The target is an antibiotic biosynthesis monooxygenase from Variovorax, and the sequence shown may be one domain of it.

Target sequence: MIIVTGHAIAREGADEAMQKLAVEHVLRSRAEPGCVSHEVCRDVQQPQRFVFVERWRDMAALQAHFQVEASRQFAKSMAQLSDGRPEMAIYQAEAVKLA

The binder is a nanobody, and residues in both chains are numbered sequentially from the first one shown.

Starting nanobody sequence: QVQLVESGGGLVQAGGSLRLSCAASGRTSSIDVIGWFRQAPGKEREIVGAIMVKIGLLYYADSVRGRVTISRDYAQNTVYLQMNSLKPEDTAVYYCAALGGSAFSWFYDEDFYDYWGQGTQVTVSS

Predicted structure:
Amino acid sequence: MIIVTGHAIAREGADEAMQKLAVEHVLRSRAEPGCVSHEVCRDVQQPQRFVFVERWRDMAALQAHFQVEASRQFAKSMAQLSDGRPEMAIYQAEAVKLA
Amino acid sequence: QVQLVESGGGLVQAGGSLRLSCAASGRTSSIDVIGWFRQAPGKEREIVGAIMVKIGLLYYADSVRGRVTISRDYAQNTVYLQMNSLKPEDTAVYYCAALGGSAFSWFYDEDFYDYWGQGTQVTVSS
């Protein structure tokens, strides 16, 4: 399983636009083959900070996601709305079974 | 600090092939993405493709998809751009660039790349 985490900070006045863009991207991404989950949240202690958490079945699914034109446009639009450099991390992970 | 050196450029007939190399040195463990960019005369620099070097995740721009392949040699700290079925519109200076930190989702945007090579000329004659 591939886990993607990321965050972006909306520049002043851009949080409503970023929220709309982020929700659209999440809903579209959830329909892609191999998307296990895709979520965006606002940090309750830093409301301009948007946090993404994604789970992809495998590398091929994440690679296909990056090839989607709408995902490329999302990344460009997010960079324009962001204060500072948006961040992302990719992990290869396996769930730990308790019990 | 990271240093990048491109090689493998040259003159080729339309329909031909070239392999470009991007050799990385210095603090290469800090590199998350190697991107390939090109700039044709009178045009803006554009992404050709990218590789997340630690996990092998690949991206190719639509203009070259199906004609290029990006690969890596871990032992040599080298990333390759194999270009096939070359067309005159592929004529450009080709650059490799390195992006560090956790900014992979912005690998499409040249402004986020921290280190750049000097470029290698590719010329495709008709």

Every structure and every effect on binding described here was computed, the effects coming from a structure prediction model's scoring of the interface, and nothing was measured in a laboratory.

The first variant carried S105->G, in the nanobody's CDR3. S105 packed its small polar side chain against M88 of the target. Removing that side chain is predicted to be beneficial, so G105 was carried forward. G105 has only a marginal contact with M88. Since M88 is hydrophobic, a likely reason is that the serine hydroxyl gained little there and was no loss.

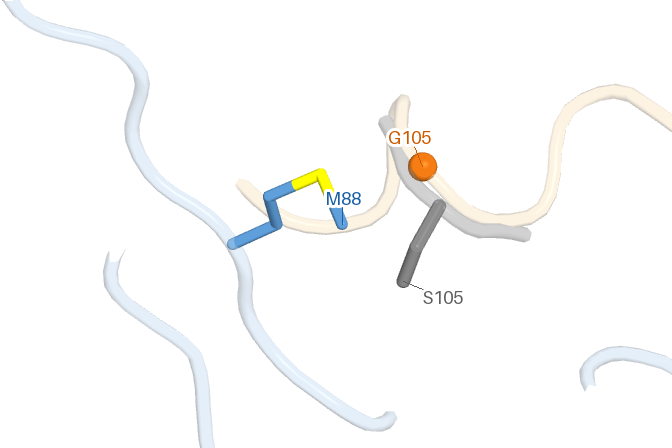
Close-up of S105->G beside the target's M88, with the old side chain in gray, the new one in orange and the target in blue. Each close-up shows one of several predicted models, with close polar atoms joined by dashes; the discussion ignores those that don't recur across predictions.

Next came M52->F, in CDR2. In the best design so far, M52 rested against the target's F66. The mutation is predicted to be neutral, and M52 was kept. F52 still touched F66 and reached I90 as well, but the backbone hydrogen bond from the nanobody's Y60 to the target's Q67 disappeared. The gain and the loss may offset each other.

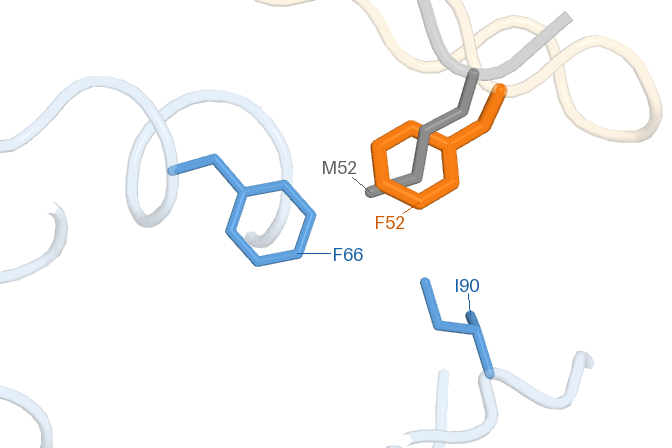
Close-up of M52->F with the target's F66 and I90.

Y113->F removed a single hydroxyl group near the end of CDR3. Y113 had no steady contact with the target. The predicted effect is negative, so the tyrosine stayed. F113 had no steady contact either, so the interface contacts do not explain the result. It does show that a residue away from the target can still matter to the prediction.

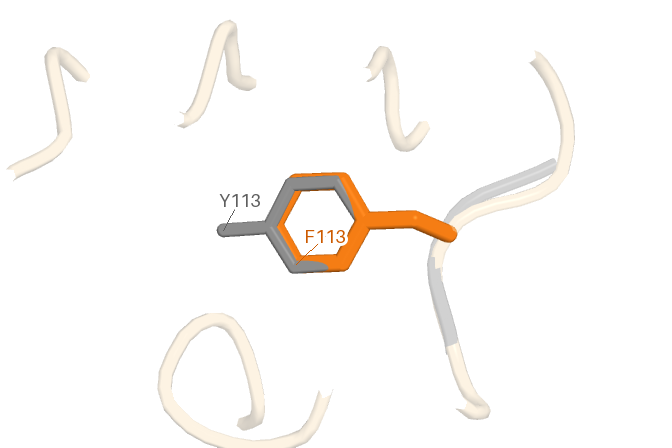
Close-up of Y113->F, where no target residue is close enough to be drawn.

The variant S102->N changed a residue at the start of the CDR3 contact region. S102 packed against the target's E87, while its backbone hydrogen-bonded to the backbone of M88. Binding is predicted to be about the same with asparagine, and S102 was retained. N102 lost the contact with E87 but kept the backbone pairing with M88. That pairing does not depend on side-chain identity, which probably accounts for the tolerance.

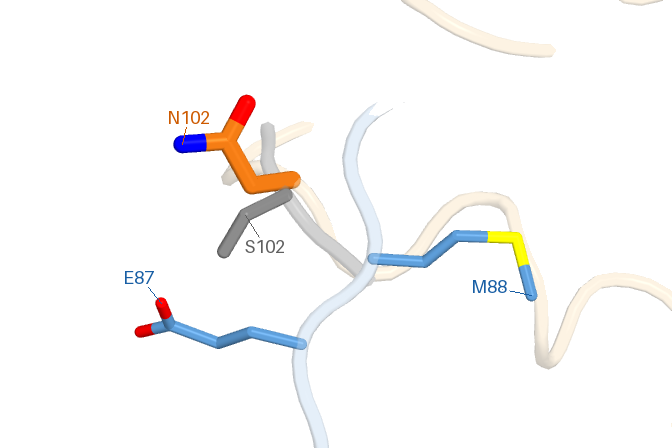
Close-up of S102->N with the target's E87 and M88.

L57->F tested a larger, aromatic side chain in CDR2. L57 sat among M59, L62, Q63 and F66 of the target. The predicted effect is negative, and the best design so far kept its leucine. F57 touched the same four residues, yet the neighboring L58 lost its backbone hydrogen bond to Q63. The bulkier ring may fit this patch less comfortably than leucine does.

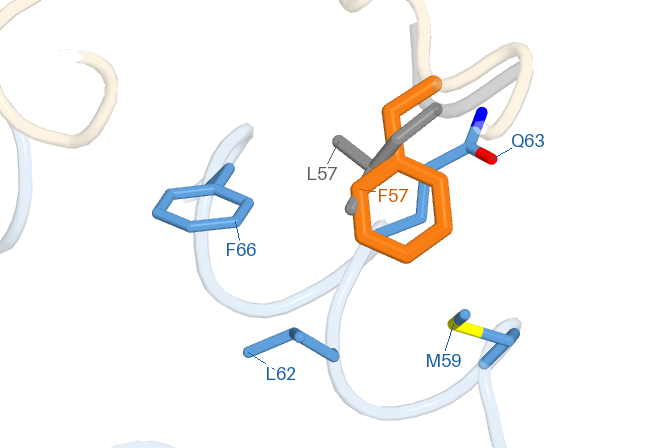
Close-up of L57->F with the target's M59, L62, Q63 and F66.

G105->P returned to the position already changed from serine. G105 had only a slight contact with the target's M88. Proline is predicted to be deleterious here, so glycine remained. P105 actually packed against M88 more fully than glycine had. Proline restricts the backbone where glycine leaves it free, and that lost freedom is a plausible cost to the loop.

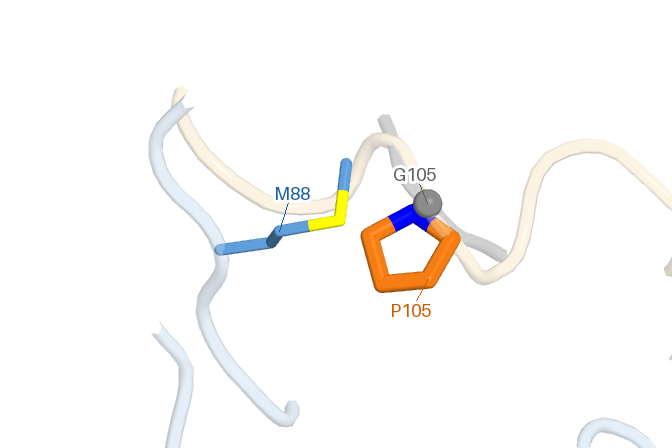
Close-up of G105->P with the target's M88.

In CDR2, Y59->L exchanged an aromatic side chain carrying a hydroxyl for a purely aliphatic one. Y59 packed against the target's Q67. The predicted effect is strongly negative, and Y59 was kept. L59 still touched Q67, and the nanobody's D62 even gained a salt bridge with the target's R72, while M52 lost its contact with F66. The new salt bridge evidently did not compensate in the prediction. Leucine lacks both the ring and the polar group, either of which may be needed beside Q67 and R72.

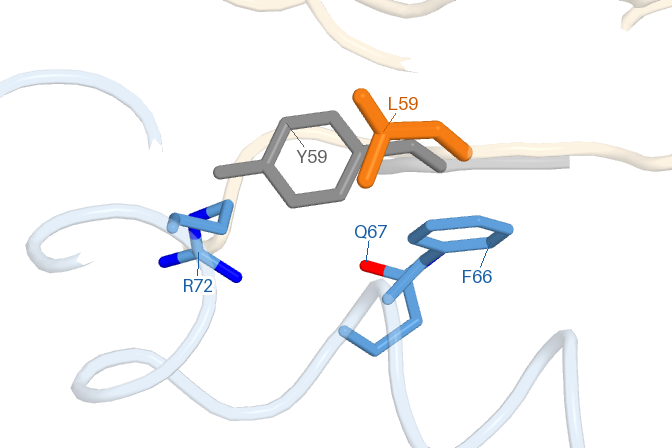
Close-up of Y59->L with the target's F66, Q67 and R72.

L57->R placed a long, positively charged side chain where L57 had packed against the target's M59, L62, Q63 and F66. This variant is predicted to be far worse than the best design so far, which therefore kept leucine. The model could not place the variant reliably against the target, so no new contacts can be described. Burying a charge among mostly hydrophobic residues is unfavorable, and that is the probable cause.

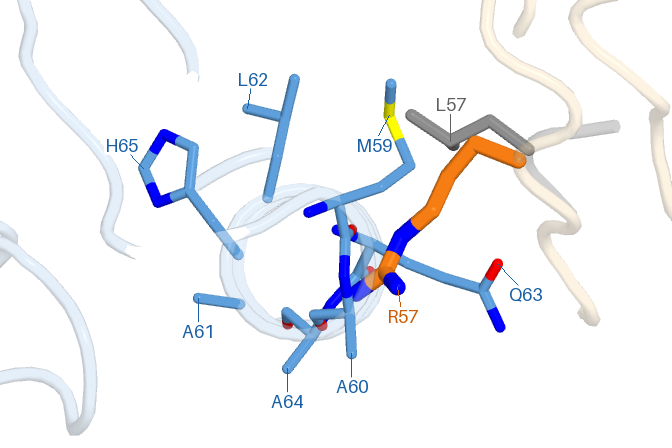
Close-up of L57->R, laid onto the earlier design's pose, with the target's M59, A60, A61, L62, Q63, A64 and H65.

D114->E kept the negative charge at the end of CDR3 but lengthened the side chain. D114 formed a salt bridge with R85 of the target. The mutation is predicted to be neutral, and D114 was retained. That is surprising given the contacts: E114 had no steady partner, and the nanobody's F112 lost its backbone hydrogen bond to R85. The contacts alone do not explain why the prediction held level.

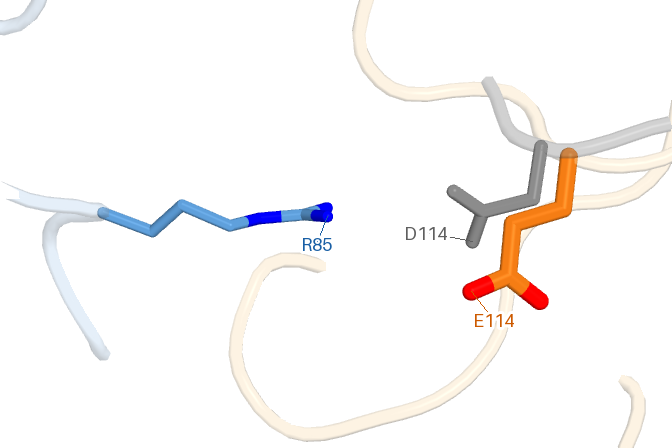
Close-up of D114->E with the target's R85.

Y59->F kept the aromatic ring and removed only the hydroxyl. Y59 packed against the target's Q67. Phenylalanine is predicted to be deleterious, though less severely than leucine was, and tyrosine stayed. F59 held its contact with Q67, while Y60 lost its backbone hydrogen bond to the same target residue. With the ring preserved, the missing hydroxyl is the likeliest source of the penalty.

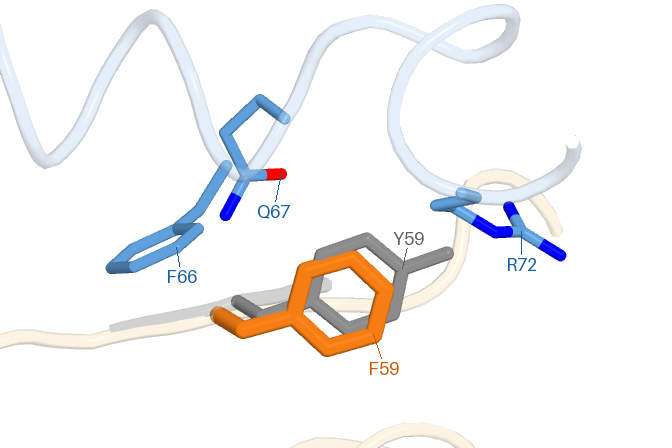
Close-up of Y59->F with the target's F66, Q67 and R72.

F104->L replaced an aromatic side chain in CDR3 with a smaller aliphatic one. F104 packed against the target's M88, A89 and I90. The predicted effect is positive, and L104 entered the best design so far. L104 touched only I90, so the improvement did not come from a larger number of contacts. A compact aliphatic side chain may simply suit this hydrophobic strand better than a ring.

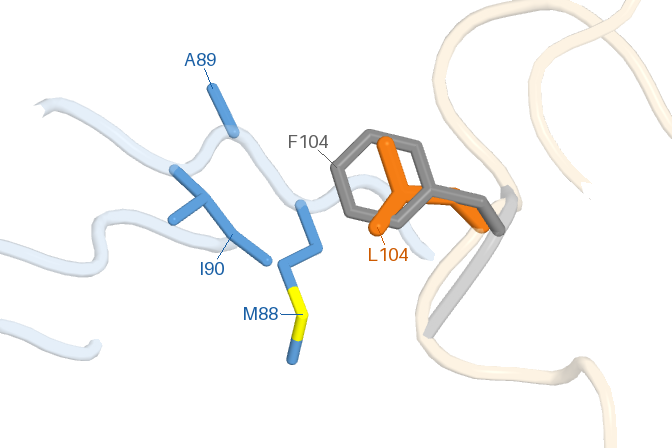
Close-up of F104->L with the target's M88, A89 and I90.

A combined variant followed: L57->M + L104->R + D111->E + D114->Y. Beforehand, L57 packed against M59, L62, Q63 and F66 of the target, L104 against I90, D111 only grazed R85, and D114 held its salt bridge with R85. Together the four mutations are predicted to be strongly deleterious, and none was carried forward. M57 kept all four of leucine's contacts and E111 still grazed R85. R104 lost I90 and hydrogen-bonded to the backbone of M88, while Y114 gave up the salt bridge for a faint contact. Placing a charge at 104 and removing one at 114 are the likeliest problems, but the variant cannot separate them.

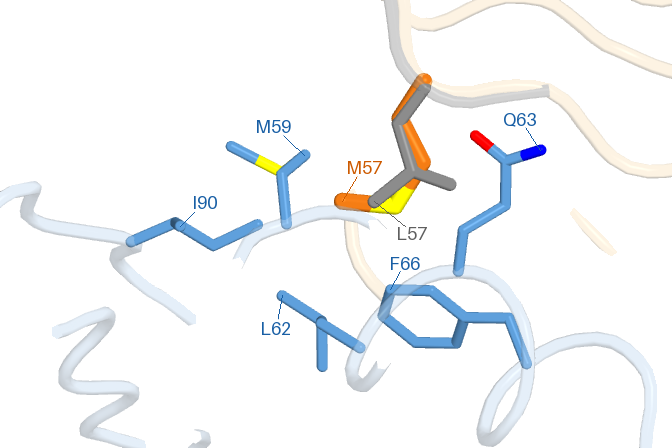
Close-up of L57->M with the target's M59, L62, Q63, F66 and I90.

Y59->G removed the whole side chain at position 59, where tyrosine packed against the target's Q67. The variant is predicted to be far worse, and Y59 remained. No reliable placement against the target was obtained, so its contacts cannot be compared. Glycine offers neither ring nor hydroxyl, and its flexibility may also loosen CDR2.

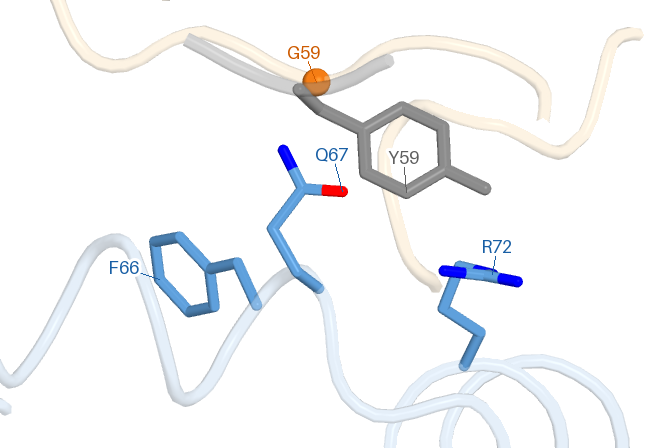
Close-up of Y59->G with the target's F66, Q67 and R72.

D109->F exchanged a charged side chain in CDR3 for an aromatic one. D109 had no steady contact with the target. The predicted effect is positive, so F109 joined the best design so far. The new ring packed against the target's R72, A75 and K76. An aspartate without a partner had become a hydrophobic surface that could cover the alanine and the carbon chains of its basic neighbors, which probably explains the gain.

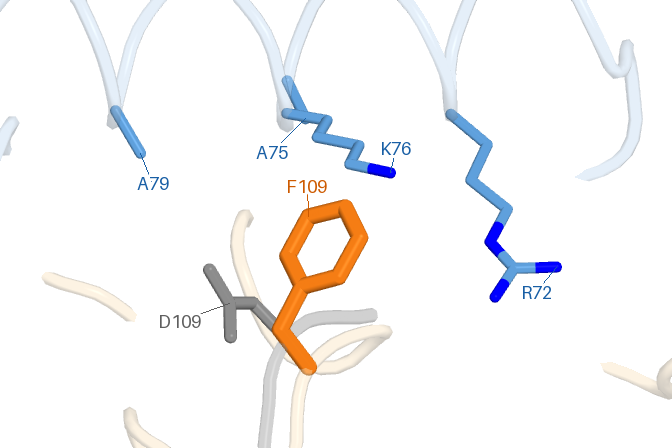
Close-up of D109->F with the target's R72, A75, K76 and A79.

Y108->T cut back the neighboring CDR3 side chain. Y108 packed against the target's F66, R72 and A75, and its side chain hydrogen-bonded to the backbone of F66. Threonine is predicted to be strongly deleterious, and Y108 was kept. T108 touched only R72. Nearby, F109 lost R72 and Y60 lost its backbone hydrogen bond to Q67, though L58, Y59 and W106 of the nanobody each gained a contact. Threonine has a hydroxyl but no ring, so it is probably too small to fill this site.

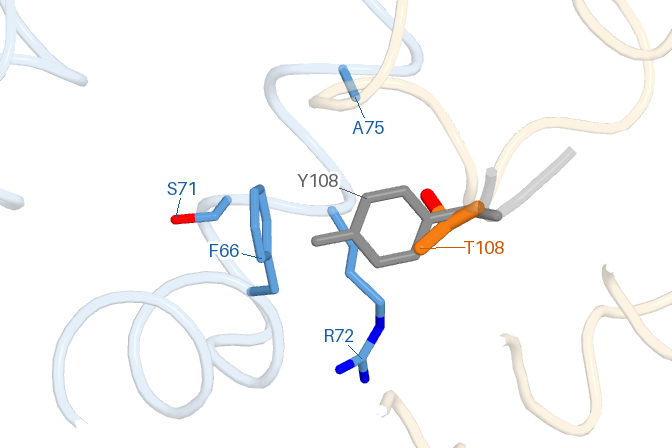
Close-up of Y108->T with the target's F66, S71, R72 and A75.

Another combination was D32->N + L57->I + L104->I + W106->F. D32, in CDR1, had no steady contact with the target. L57 packed against M59, L62, Q63 and F66, and L104 against I90. W106 packed against A75, P86 and E87, with its side chain hydrogen-bonded to the backbone of A75. The predicted effect of the set is positive, and all four mutations were carried forward. N32 still had no steady contact, and I57 kept leucine's four. I104 touched M88 as well as I90. F106 lost the hydrogen bond but packed against A75, M78, A79 and P86, while M52 lost I90. The better hydrophobic contacts at 104 and 106 may have helped, but no single mutation can be credited.

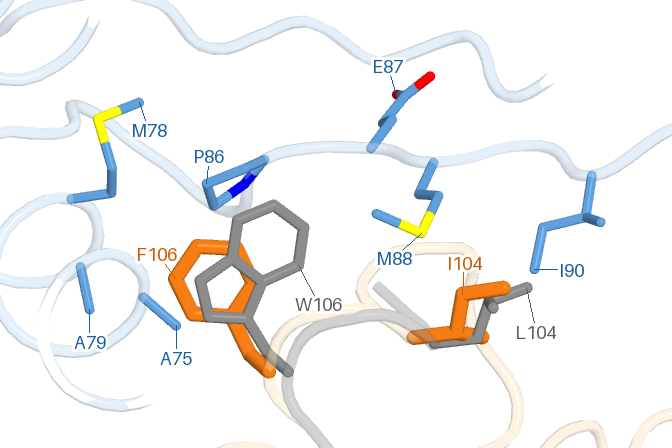
Close-up of W106->F and L104->I with the target's A75, M78, A79, P86, E87, M88 and I90.

Y59->M tried a long, flexible hydrophobic side chain where Y59 packed against the target's Q67. The mutation is predicted to be strongly deleterious, and tyrosine stayed. M59 of the nanobody touched Q63 and F66 as well as Q67, and D62 gained a salt bridge with R72. Against that, Y60 lost its backbone hydrogen bond to Q67, R65 lost its contact with Q67, and Y108 lost A75. Extra hydrophobic contact apparently could not replace tyrosine's polar ring.

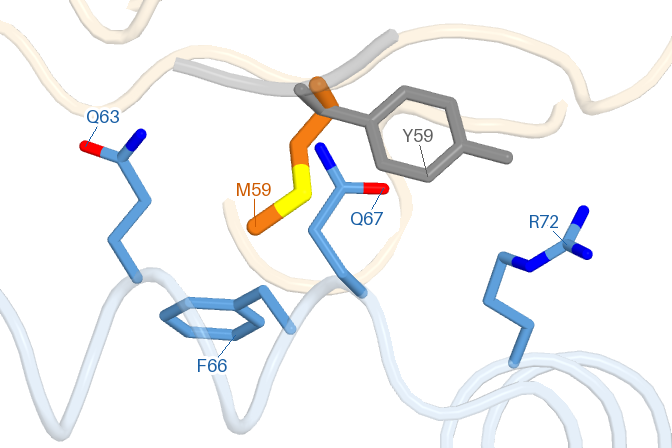
Close-up of Y59->M with the target's Q63, F66, Q67 and R72.

S102->H placed a larger, polar ring where S102 packed against the target's E87 and paired through its backbone with M88. The predicted effect is neutral, and serine was kept. H102 preserved both contacts, which fits the unchanged prediction.

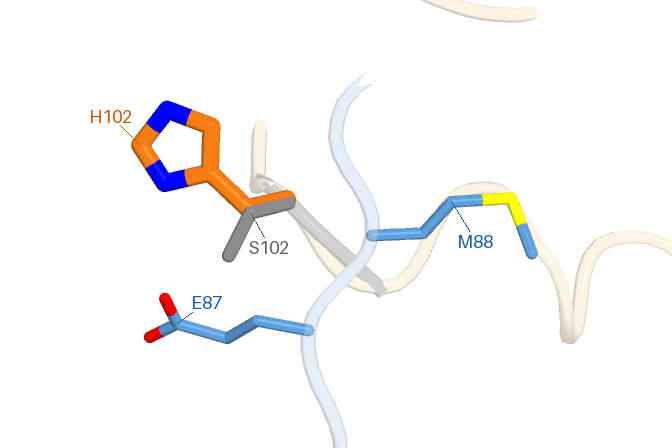
Close-up of S102->H with the target's E87 and M88.

F106->Y added a hydroxyl to the ring that packed against the target's A75, M78, A79 and P86. The variant is predicted to bind about as well as the best design so far, and F106 was retained. Y106 touched the same four residues, so the added polar group appears to be tolerated without bringing a benefit.

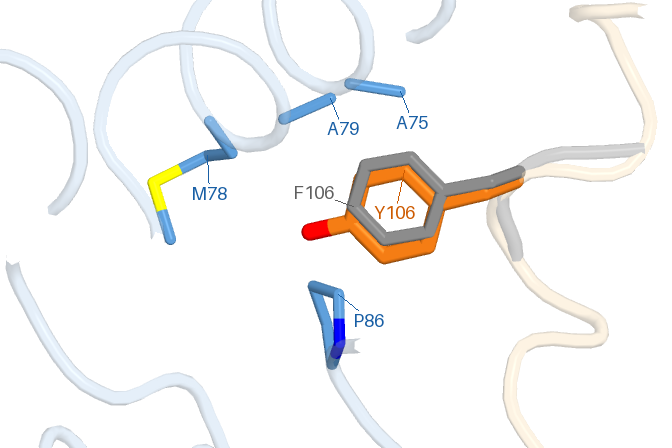
Close-up of F106->Y with the target's A75, M78, A79 and P86.

The overall best is therefore the variant that introduced N32, I57, I104 and F106 on top of G105 and F109. It is predicted to bind far better than the starting nanobody.

Final nanobody sequence: QVQLVESGGGLVQAGGSLRLSCAASGRTSSINVIGWFRQAPGKEREIVGAIMVKIGILYYADSVRGRVTISRDYAQNTVYLQMNSLKPEDTAVYYCAALGGSAIGFFYFEDFYDYWGQGTQVTVSS

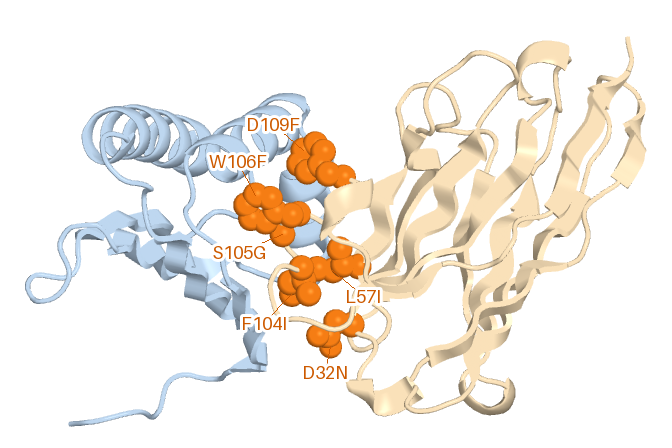
The whole final complex, with the target in pale blue, the nanobody in pale orange and the side chains that differ from the start as orange spheres.

Taken together, the predictions favor a binder that covers this target's hydrophobic surface with well-fitted side chains and keeps a few polar groups in fixed places. At position 57, facing M59, L62, Q63 and F66, they favor a branched aliphatic residue. Leucine outperformed phenylalanine and arginine, and isoleucine was accepted within a successful combination. At 104, beside M88 and I90, leucine improved on phenylalanine. Isoleucine came in with that same combination, so its own share is unknown, as is arginine's share in the combination that failed.

Tyrosine is the clear preference at 59, where leucine, phenylalanine, glycine and methionine were all predicted to be worse. It is also preferred over threonine at 108. Position 106 favors an aromatic side chain against A75, M78, A79 and P86, with phenylalanine and tyrosine about equal. An aromatic residue at 109 is favored over an aspartate that has no partner. At 105, glycine is preferred to both serine and proline.

Some positions are forgiving. Serine, asparagine and histidine scored alike at 102, where the backbone makes the lasting contact, and methionine and phenylalanine did so at 52. At 114, aspartate and glutamate were equivalent, while the loss of the negative charge was seen only in a failed combination and remains unresolved.

What the predictions advise against is a charge in the hydrophobic patch around 57, small or purely aliphatic replacements for the tyrosines, and proline at 105. They also caution against judging a mutation by its contacts alone: Y113 touched nothing on the target, yet changing it was predicted to be harmful, and several variants gained contacts while losing predicted affinity.